# Side-chain edits in a minibinder against a Bacteroidota DUF4440 protein

The target is a DUF4440 domain-containing protein from Bacteroidota.

Target sequence: MKTLKNITIALLLLTAAAVGSFTQKEHDKAADKKAIFKTLENYNLGWERRDVELTIKDYADSTDWTNAFGDRVRTKEELSILLKEVFSLDFVMSGKQNYASHDLTFLSDHIALLRSRNLREGQKYSSGKAMPDRDINHLRVYEKIDGQWKIVSHMISQAHLKK

Starting binder sequence: SVAELRKSAQAAVKVYNDIIDNEDTEDPEEVRRKKAALKARIDRLLERIDAALEEATDEDDLSDLRRQKVRLKYLMADGGLN

This is the structural model for those sequences.
């Protein structure tokens, strides 16, 4: 009787501890996901406003950024200089962002991958002629540094029509 | 000079605008050839701009050269930075 009661109490305590640990992990993932998507909101709003500081707010100082044409910058400061000039060009900035999908994968408690698809519409050539819609994919690599999710690498690809 | 490089960049933009404005009525092979020739011209101009950027110290010159560089790099790339 005493031994069975002790086994029953121990099993209840083990299950309560397991449930508590599981719900804490789910809360930590939800908070991490929210923080990562906030970086994407800042980036997208920065592009819409032509606001360089907002666009790069969540980049690490030693970030690595590569656009769909293979142009590379290797620091947040270099990216700032580039985007200052990019944001001054109306043909580059024309049209609308249209994020069709996001795919977030945690590799660990401090490393994440975010894939984003941007179906960019309404762009114009430098001449003012309407541009075909563009299918742009982003891969962002995140690291959690001092409790904050930072973009440490960003690769951009543009899908082309198959011939 | 910086002013000469700016004028050359503006001329390249005008050539591209002509190609784009006429591409729907021209032979696709001729359009491809014109685009390839313009890209080669732009690549040589970008080399000259990069050399000028290494020597420039005036902030207005640096800003103008950077703007022309970004314009030319993305002119034929159809603005695909984001």
């Amino acid at each position: 009787m005493k031994t069975l009661k002790n086994i029953t109490i121990a099993l209840l305590l083990l299950t309560a501890a397991a449930v508590g640990s599981f719900t804490q992990k789910e809360h930590d993932k939800a908070a991490d996901k929210k923080a990562i998507f906030k970086t994407l909101e800042n980036y997208n709003l920065g592009w819409e406003r032509r606001d360089v500081e907002l666009t790069i707010k969540d980049y690490a100082d030693s970030t690595d950024w590569t656009n769909a044409f293979g142009d590379r910058v290797r620091t947040k400061e270099e990216l700032s200089i580039l985007l200052k000039e990019v944001f001054s060009l109306d043909f580059v900035m024309s049209g609308k962002q249209n994020y069709a999908s996001h795919d977030l994968t945690f590799l660990s408690d401090h490393i994440a991958l975010l894939r984003s698809r941007n179906l960019r519409e309404g762009q114009k050539y430098s001449s003012g002629k309407a541009m075909p819609d563009r299918d742009i994919n982003h891969l962002r690599v995140y690291e959690k540094i001092d409790g904050q999710w930072k973009i440490v690498s960003h690769m951009i690809s543009q899908a082309h029509l198959k011939k | 000079s910086v002013a000469e490089l700016r004028k050359s960049a503006q001329a390249a933009v005008k050539v591209y605008n002509d190609i784009i404005d006429n591409e729907d009525t021209e032979d696709p092979e001729e359009v491809r050839r014109k685009k390839a020739a313009l890209k080669a011209r732009i690549d040589r101009l970008l080399e000259r701009i990069d050399a000028a950027l290494e020597e420039a110290t005036d902030e207005d010159d640096l800003s103008d050269l950077r703007r022309q560089k970004v314009r030319l790099k993305y002119l034929m790339a159809d603005g695909g930075l984001n």

All structures and binding effects described here are model predictions, and experiments might show otherwise.

(1) The first candidate makes the edits N17L and R67K in the starting binder, which is the initial baseline. Binder Asn17 lies against target Ser126 and Ser127 and hydrogen-bonds to the latter's backbone, while binder Arg67 hydrogen-bonds to target Ser88. With both edits, predicted binding is comparable, and the baseline stands. The binder shifts, Leu17 settles against target Tyr125, and Lys67 only grazes the target. New nonpolar contacts may offset the lost hydrogen bonds.

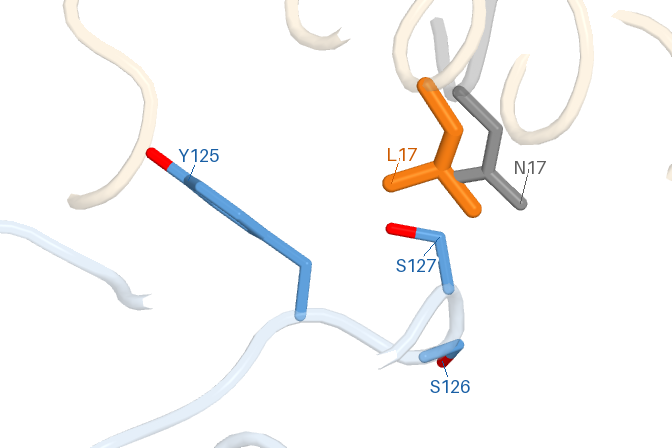
The N17L edit near target Tyr125, Ser126 and Ser127, with the old side chain in gray, the new one in orange and target residues in blue. Only one of the repeated predictions is pictured each time, with dashes for its possible hydrogen bonds; some don't hold up in repeat predictions, and the text doesn't count them.

(2) V13N and L75V alter binder Val13 in helix 1 and Leu75 in helix 3. Both brush target Ser126, and Leu75 also brushes Phe91. The pair is predicted to be affinity-neutral and is not kept. In a shifted pose, Asn13 makes no lasting contact and Val75 only skims target Phe91, so the edits seem to exchange one marginal set of contacts for another.

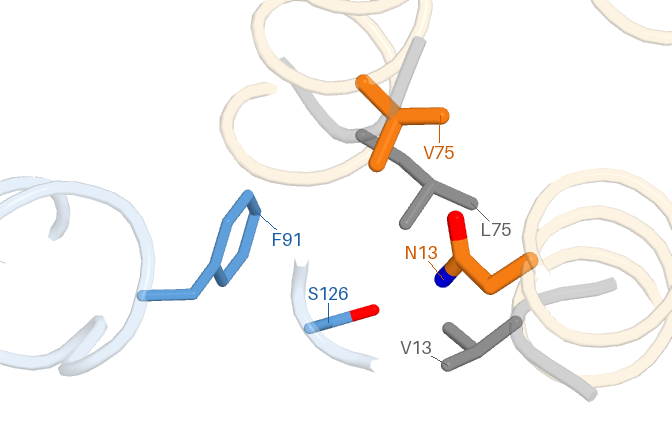
L75V and V13N with target Phe91 and Ser126.

(3) R66M and Y74F both fall in helix 3. Binder Arg66 rests on target Glu85, and binder Tyr74 hydrogen-bonds to target Asn67 and Asp71. The model indicates that these edits disfavor complex formation, and they are dropped. No reliable pose emerges from which to read new contacts. Removing a positive charge beside a glutamate or removing the tyrosine hydroxyl could each be responsible.

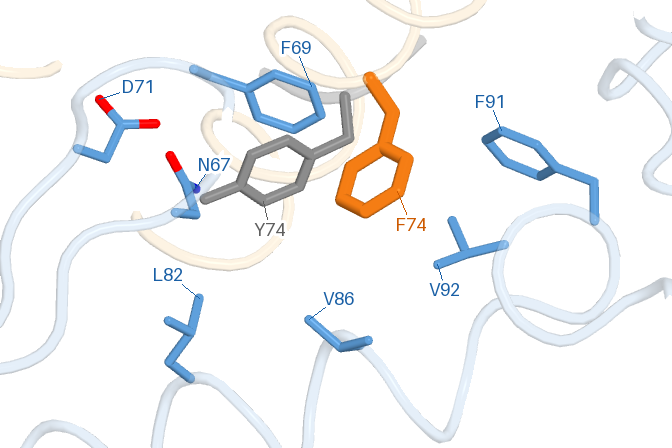
Y74F amid target Asn67, Phe69, Asp71, Val86, Phe91 and Val92.

(4) Y74K replaces the same tyrosine, and D78L replaces binder Asp78, which lies one turn further along against target Tyr125 and Met131. In their presence, predicted binding appears greatly diminished, so the baseline is unchanged. The binder's placement is uncertain. A charged, flexible lysine is plausibly a poor substitute for a ring near target Phe69 and Val86, although the effect of Leu78 cannot be separated.

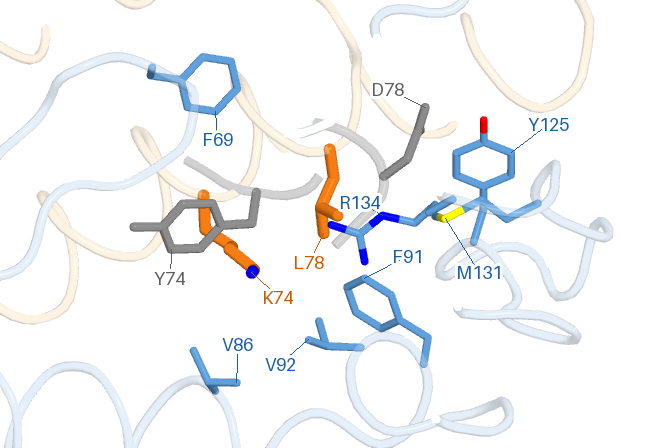
Y74K and D78L with target Phe69, Val86, Phe91, Val92, Tyr125 and Met131.

(5) D21E, D78E and N82Q each lengthen a binder side chain by one carbon. Asp21 hydrogen-bonds to target Ser127, Asp78 touches target Tyr125 and Met131, and the terminal Asn82 contacts target Tyr43, Trp47, Asn118 and Arg120. According to the model, the set likely has little effect on binding, and it is not adopted. Glu21 keeps the hydrogen bond, Glu78 retains Met131, and Gln82 loses steady contact with the target. The terminal residue's contacts therefore seem dispensable.

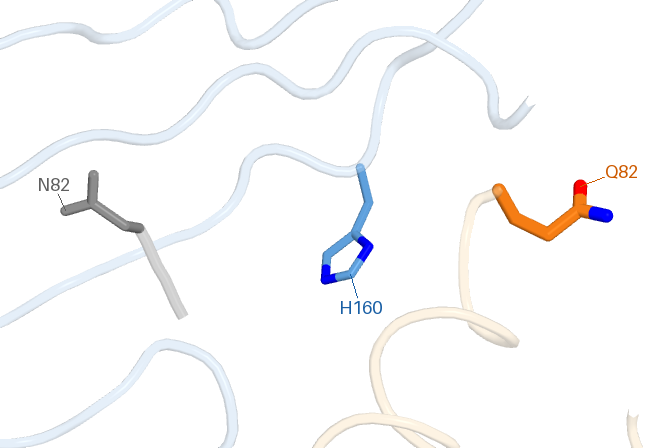
N82Q near target His160, with the old binder laid onto the new pose.

(6) E23R reverses the charge of binder Glu23, which forms a salt bridge with target Lys129, and N82I replaces the asparagine beside target Tyr43 and Trp47. The modeled complex suggests essentially unchanged binding, and the baseline remains. Arg23 sits near the like charge of Lys129 but hydrogen-bonds to target Tyr125, which may compensate. Ile82 retains contact with target Trp47 and a backbone hydrogen bond to Arg120.

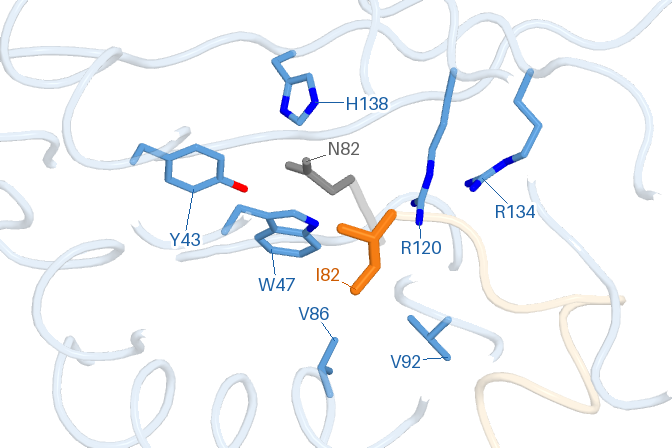
N82I with target Tyr43, Trp47, Arg120 and neighboring residues.

(7) I20D changes binder Ile20, which nestles against target Tyr125 and Lys129, and R67L removes the arginine that bonds to target Ser88. If both edits are made, binding is likely to be far poorer, and they are set aside. The model cannot place this binder with confidence. Aspartate offers the tyrosine ring little nonpolar surface, and a leucine side chain cannot donate hydrogen bonds, so either edit could contribute.

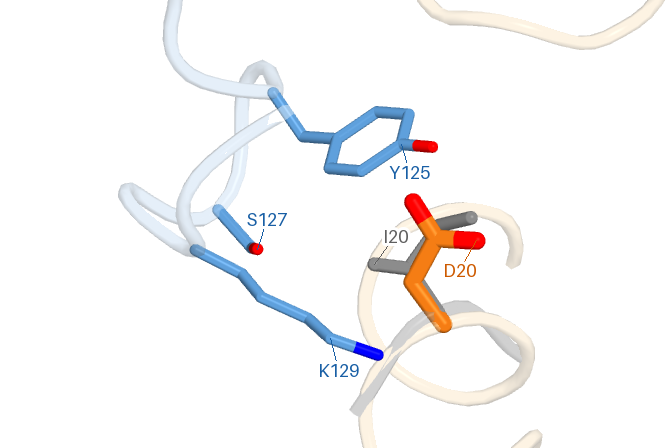
I20D by target Tyr125, Ser127 and Lys129, with the variant laid onto the earlier design's pose.

(8) E23Y removes the binder's Glu23 partner for target Lys129, and Y74L removes the ring beside target Asn67 and Asp71. The prediction classes this candidate as strongly affinity-reducing, and it is discarded without yielding a dependable pose. All three replacements of Tyr74 accompany losses, which suggests that tyrosine suits this site, though each comes with a second edit.

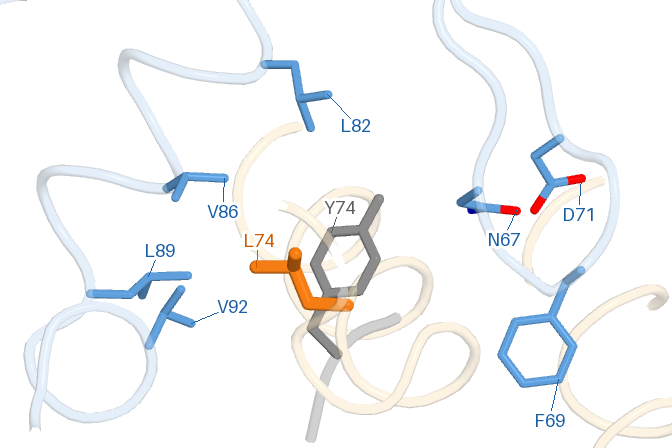
Y74L among target Asn67, Phe69, Asp71, Leu82, Val86, Leu89 and Val92.

(9) K73H and G79K alter helix 3. Binder Lys73 forms a salt bridge with target Asp71, while binder Gly79 lies just within reach of target Phe91, Val92, Arg120, Gln123 and Arg134. The edits are expected to disfavor complex formation strongly and are not retained. The pose is again unresolved. Histidine is shorter than lysine and mostly uncharged, and Lys79 may crowd a tight space near two target arginines.

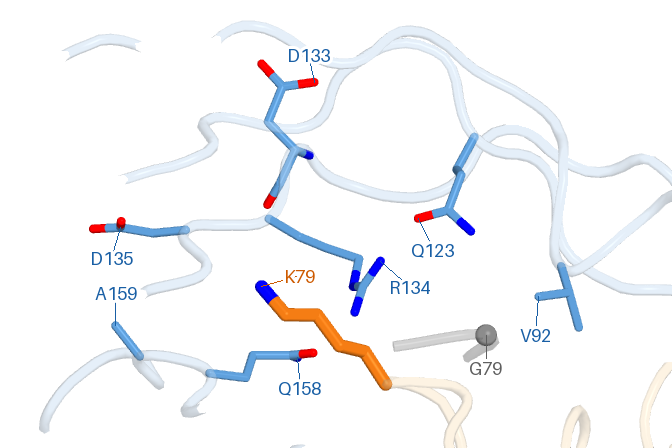
G79K near target Val92, Gln123 and Arg134, with the variant laid onto the earlier design's pose.

(10) K7E changes binder Lys7, which has no regular contact with the target, and L75Q changes the leucine that brushes target Phe91 and Ser126. With these edits, predicted binding appears enhanced, and the candidate becomes the baseline. The pose shifts, and Gln75 lies against Phe91 while hydrogen-bonding to Ser126, including its backbone. Binder Asn17 also gains a bond to Ser126, and binder Ser63 one to target Glu85. Glutamine probably fits because it combines reach with a polar tip, both of which the earlier valine lacks. Glu7 makes no steady contact, but a contribution from it is not excluded.

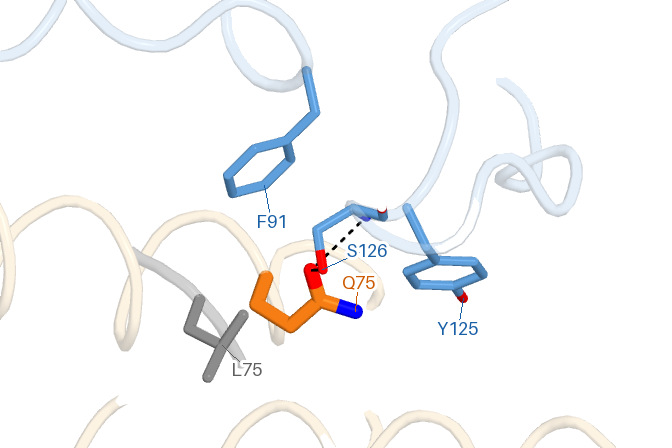
L75Q with target Phe91, Tyr125 and Ser126.

(11) R67M and K73M remove two positive charges from the binder. In the new baseline, Arg67 bonds to the backbone of target Ser88 and touches Leu89, and Lys73 touches target Phe69 and pairs with Asp71. By the model's account, the edits likely diminish binding greatly, so neither is carried forward. No trustworthy pose results. Methionine preserves much of the length of these side chains, which points to their charged ends as the important feature at one or both sites.

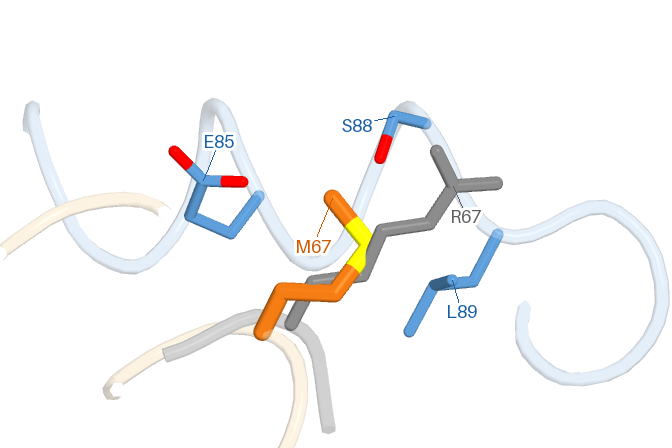
R67M beside target Glu85, Ser88 and Leu89.

(12) K73R changes the binder's partner for target Asp71, and D78Y replaces the aspartate that now rests on target Tyr125 and hydrogen-bonds to it. The modeled complex suggests much tighter binding, and both edits enter the baseline. Arg73 preserves the salt bridge. Tyr78 reaches target Phe69, Phe91, Val92, Tyr125, Met131 and Arg134, and hydrogen-bonds to Gln123. Filling this largely nonpolar pocket with an aromatic ring is the likeliest explanation, although the edits are not tested separately.

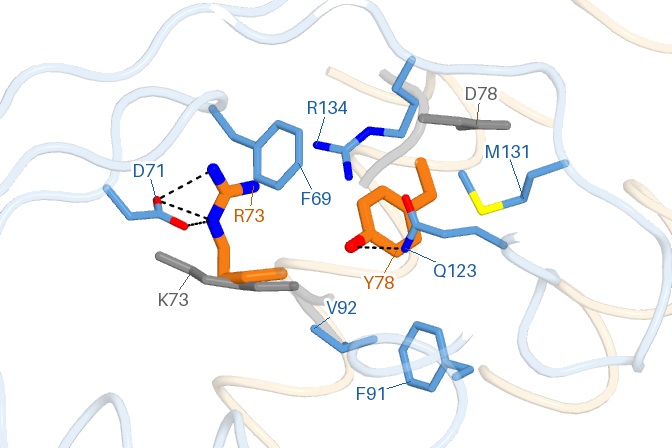
D78Y and K73R with target Phe69, Asp71, Phe91, Val92, Gln123, Met131 and Arg134, with the old binder laid onto the new pose.

(13) E23D, R66M and R73M alter three charged binder residues. Glu23 pairs with target Lys129, Arg66 lies on target Ile81 and Glu85, and Arg73 pairs with target Asp71. If these edits are made, binding is likely to be much poorer, and the baseline holds. Asp23 keeps its salt bridge and Met66 keeps its packing, whereas Met73 touches Asp71 without a complementary charge. That lost pairing is the most visible cause, though the charge removed near Glu85 may also matter.

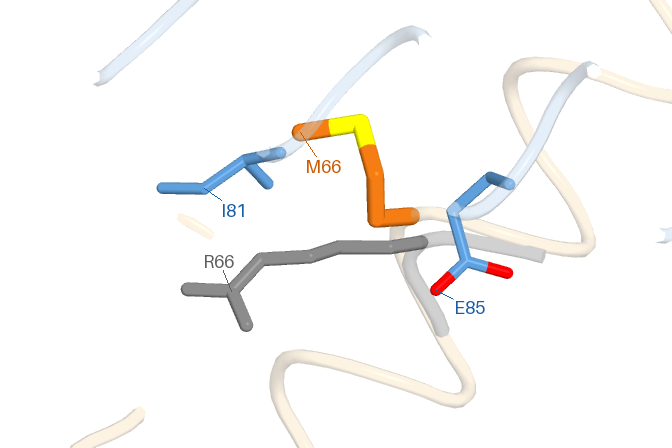
R66M against target Ile81 and Glu85.

(14) N17E and Q75T replace the two binder amides that hydrogen-bond to target Ser126, with Asn17 also bonding to Ser127 and Gln75 touching Phe91. E23D again shortens the partner of target Lys129. The candidate is computed to be strongly affinity-reducing and is not kept. Asp23 maintains the salt bridge, but Glu17 merely rests on Ser126 and Thr75 scarcely reaches Phe91. Losing both sets of bonds to the serine loop probably matters, given that the starting design tolerates edits at 17 and 75 in separate candidates.

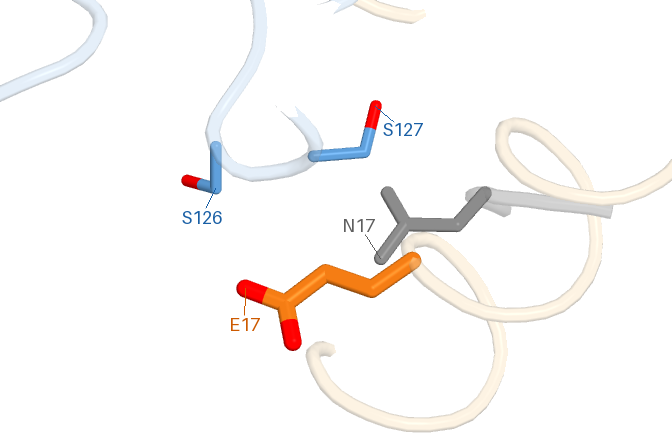
N17E next to target Ser126 and Ser127.

(15) K14E changes binder Lys14, which has no steady target contact, and R71M changes binder Arg71, which lies across target Leu89 and Phe91. R73K restores lysine opposite target Asp71. Together the edits are predicted to favor complex formation, and all are kept. Met71 covers the same two residues, Lys73 retains the salt bridge, and binder Ser63 regains its bond to target Glu85, while Glu14 has no steady contact. An uncharged methionine may suit the nonpolar patch better, but the contacts change too little to settle the cause.

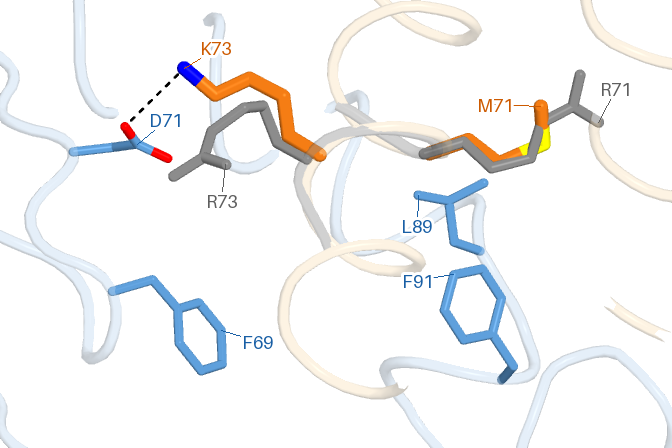
R71M and R73K with target Phe69, Asp71, Leu89 and Phe91.

Candidate 15 is the best design overall. It differs from the start by K7E, K14E, R71M, L75Q and D78Y, and it is predicted to bind far better, through a confidently modeled interface.

Final binder sequence: SVAELRESAQAAVEVYNDIIDNEDTEDPEEVRRKKAALKARIDRLLERIDAALEEATDEDDLSDLRRQKVMLKYQMAYGGLN

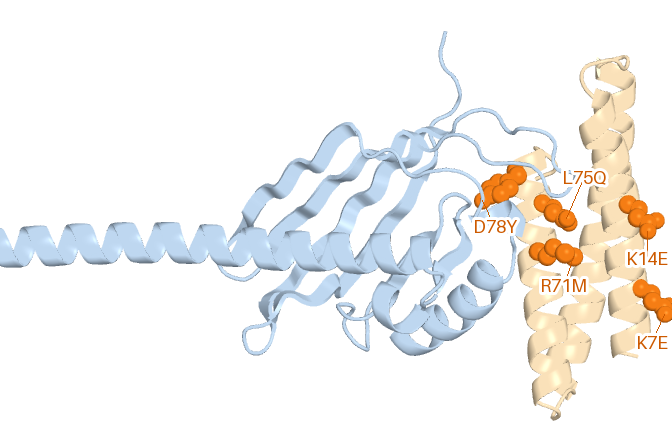
The whole final complex, with the target in pale blue, the binder in pale orange and the side chains that differ from the start as orange spheres.

Against this target, the predictions favor a third helix that covers the nonpolar surface formed by target Phe69, Val86, Leu89, Phe91 and Val92. On the binder, this means tyrosines at 74 and 78, the latter extending to target Tyr125 and Met131, supported by Val70, Met71 and Ala77. Around that core, the predictions favor lysine or arginine at binder position 73 for target Asp71, arginine at 66 beside target Glu85, and a long basic residue at 67 near target Ser88. The target loop from Tyr125 to Lys129 appears best served by binder Gln75 and Asn17 as hydrogen-bond partners, with a nonpolar Ile20 and acidic residues at 21 and 24. Binder position 82 seems tolerant, and the salt bridge from position 23 does not appear essential.

The changes to avoid, inferred from candidates with several edits, are replacing binder Tyr74, removing the positive charge at 66, 67 or 73, placing an acid at 20 or a bulky cation at 79, and giving up the amides at 17 and 75 together.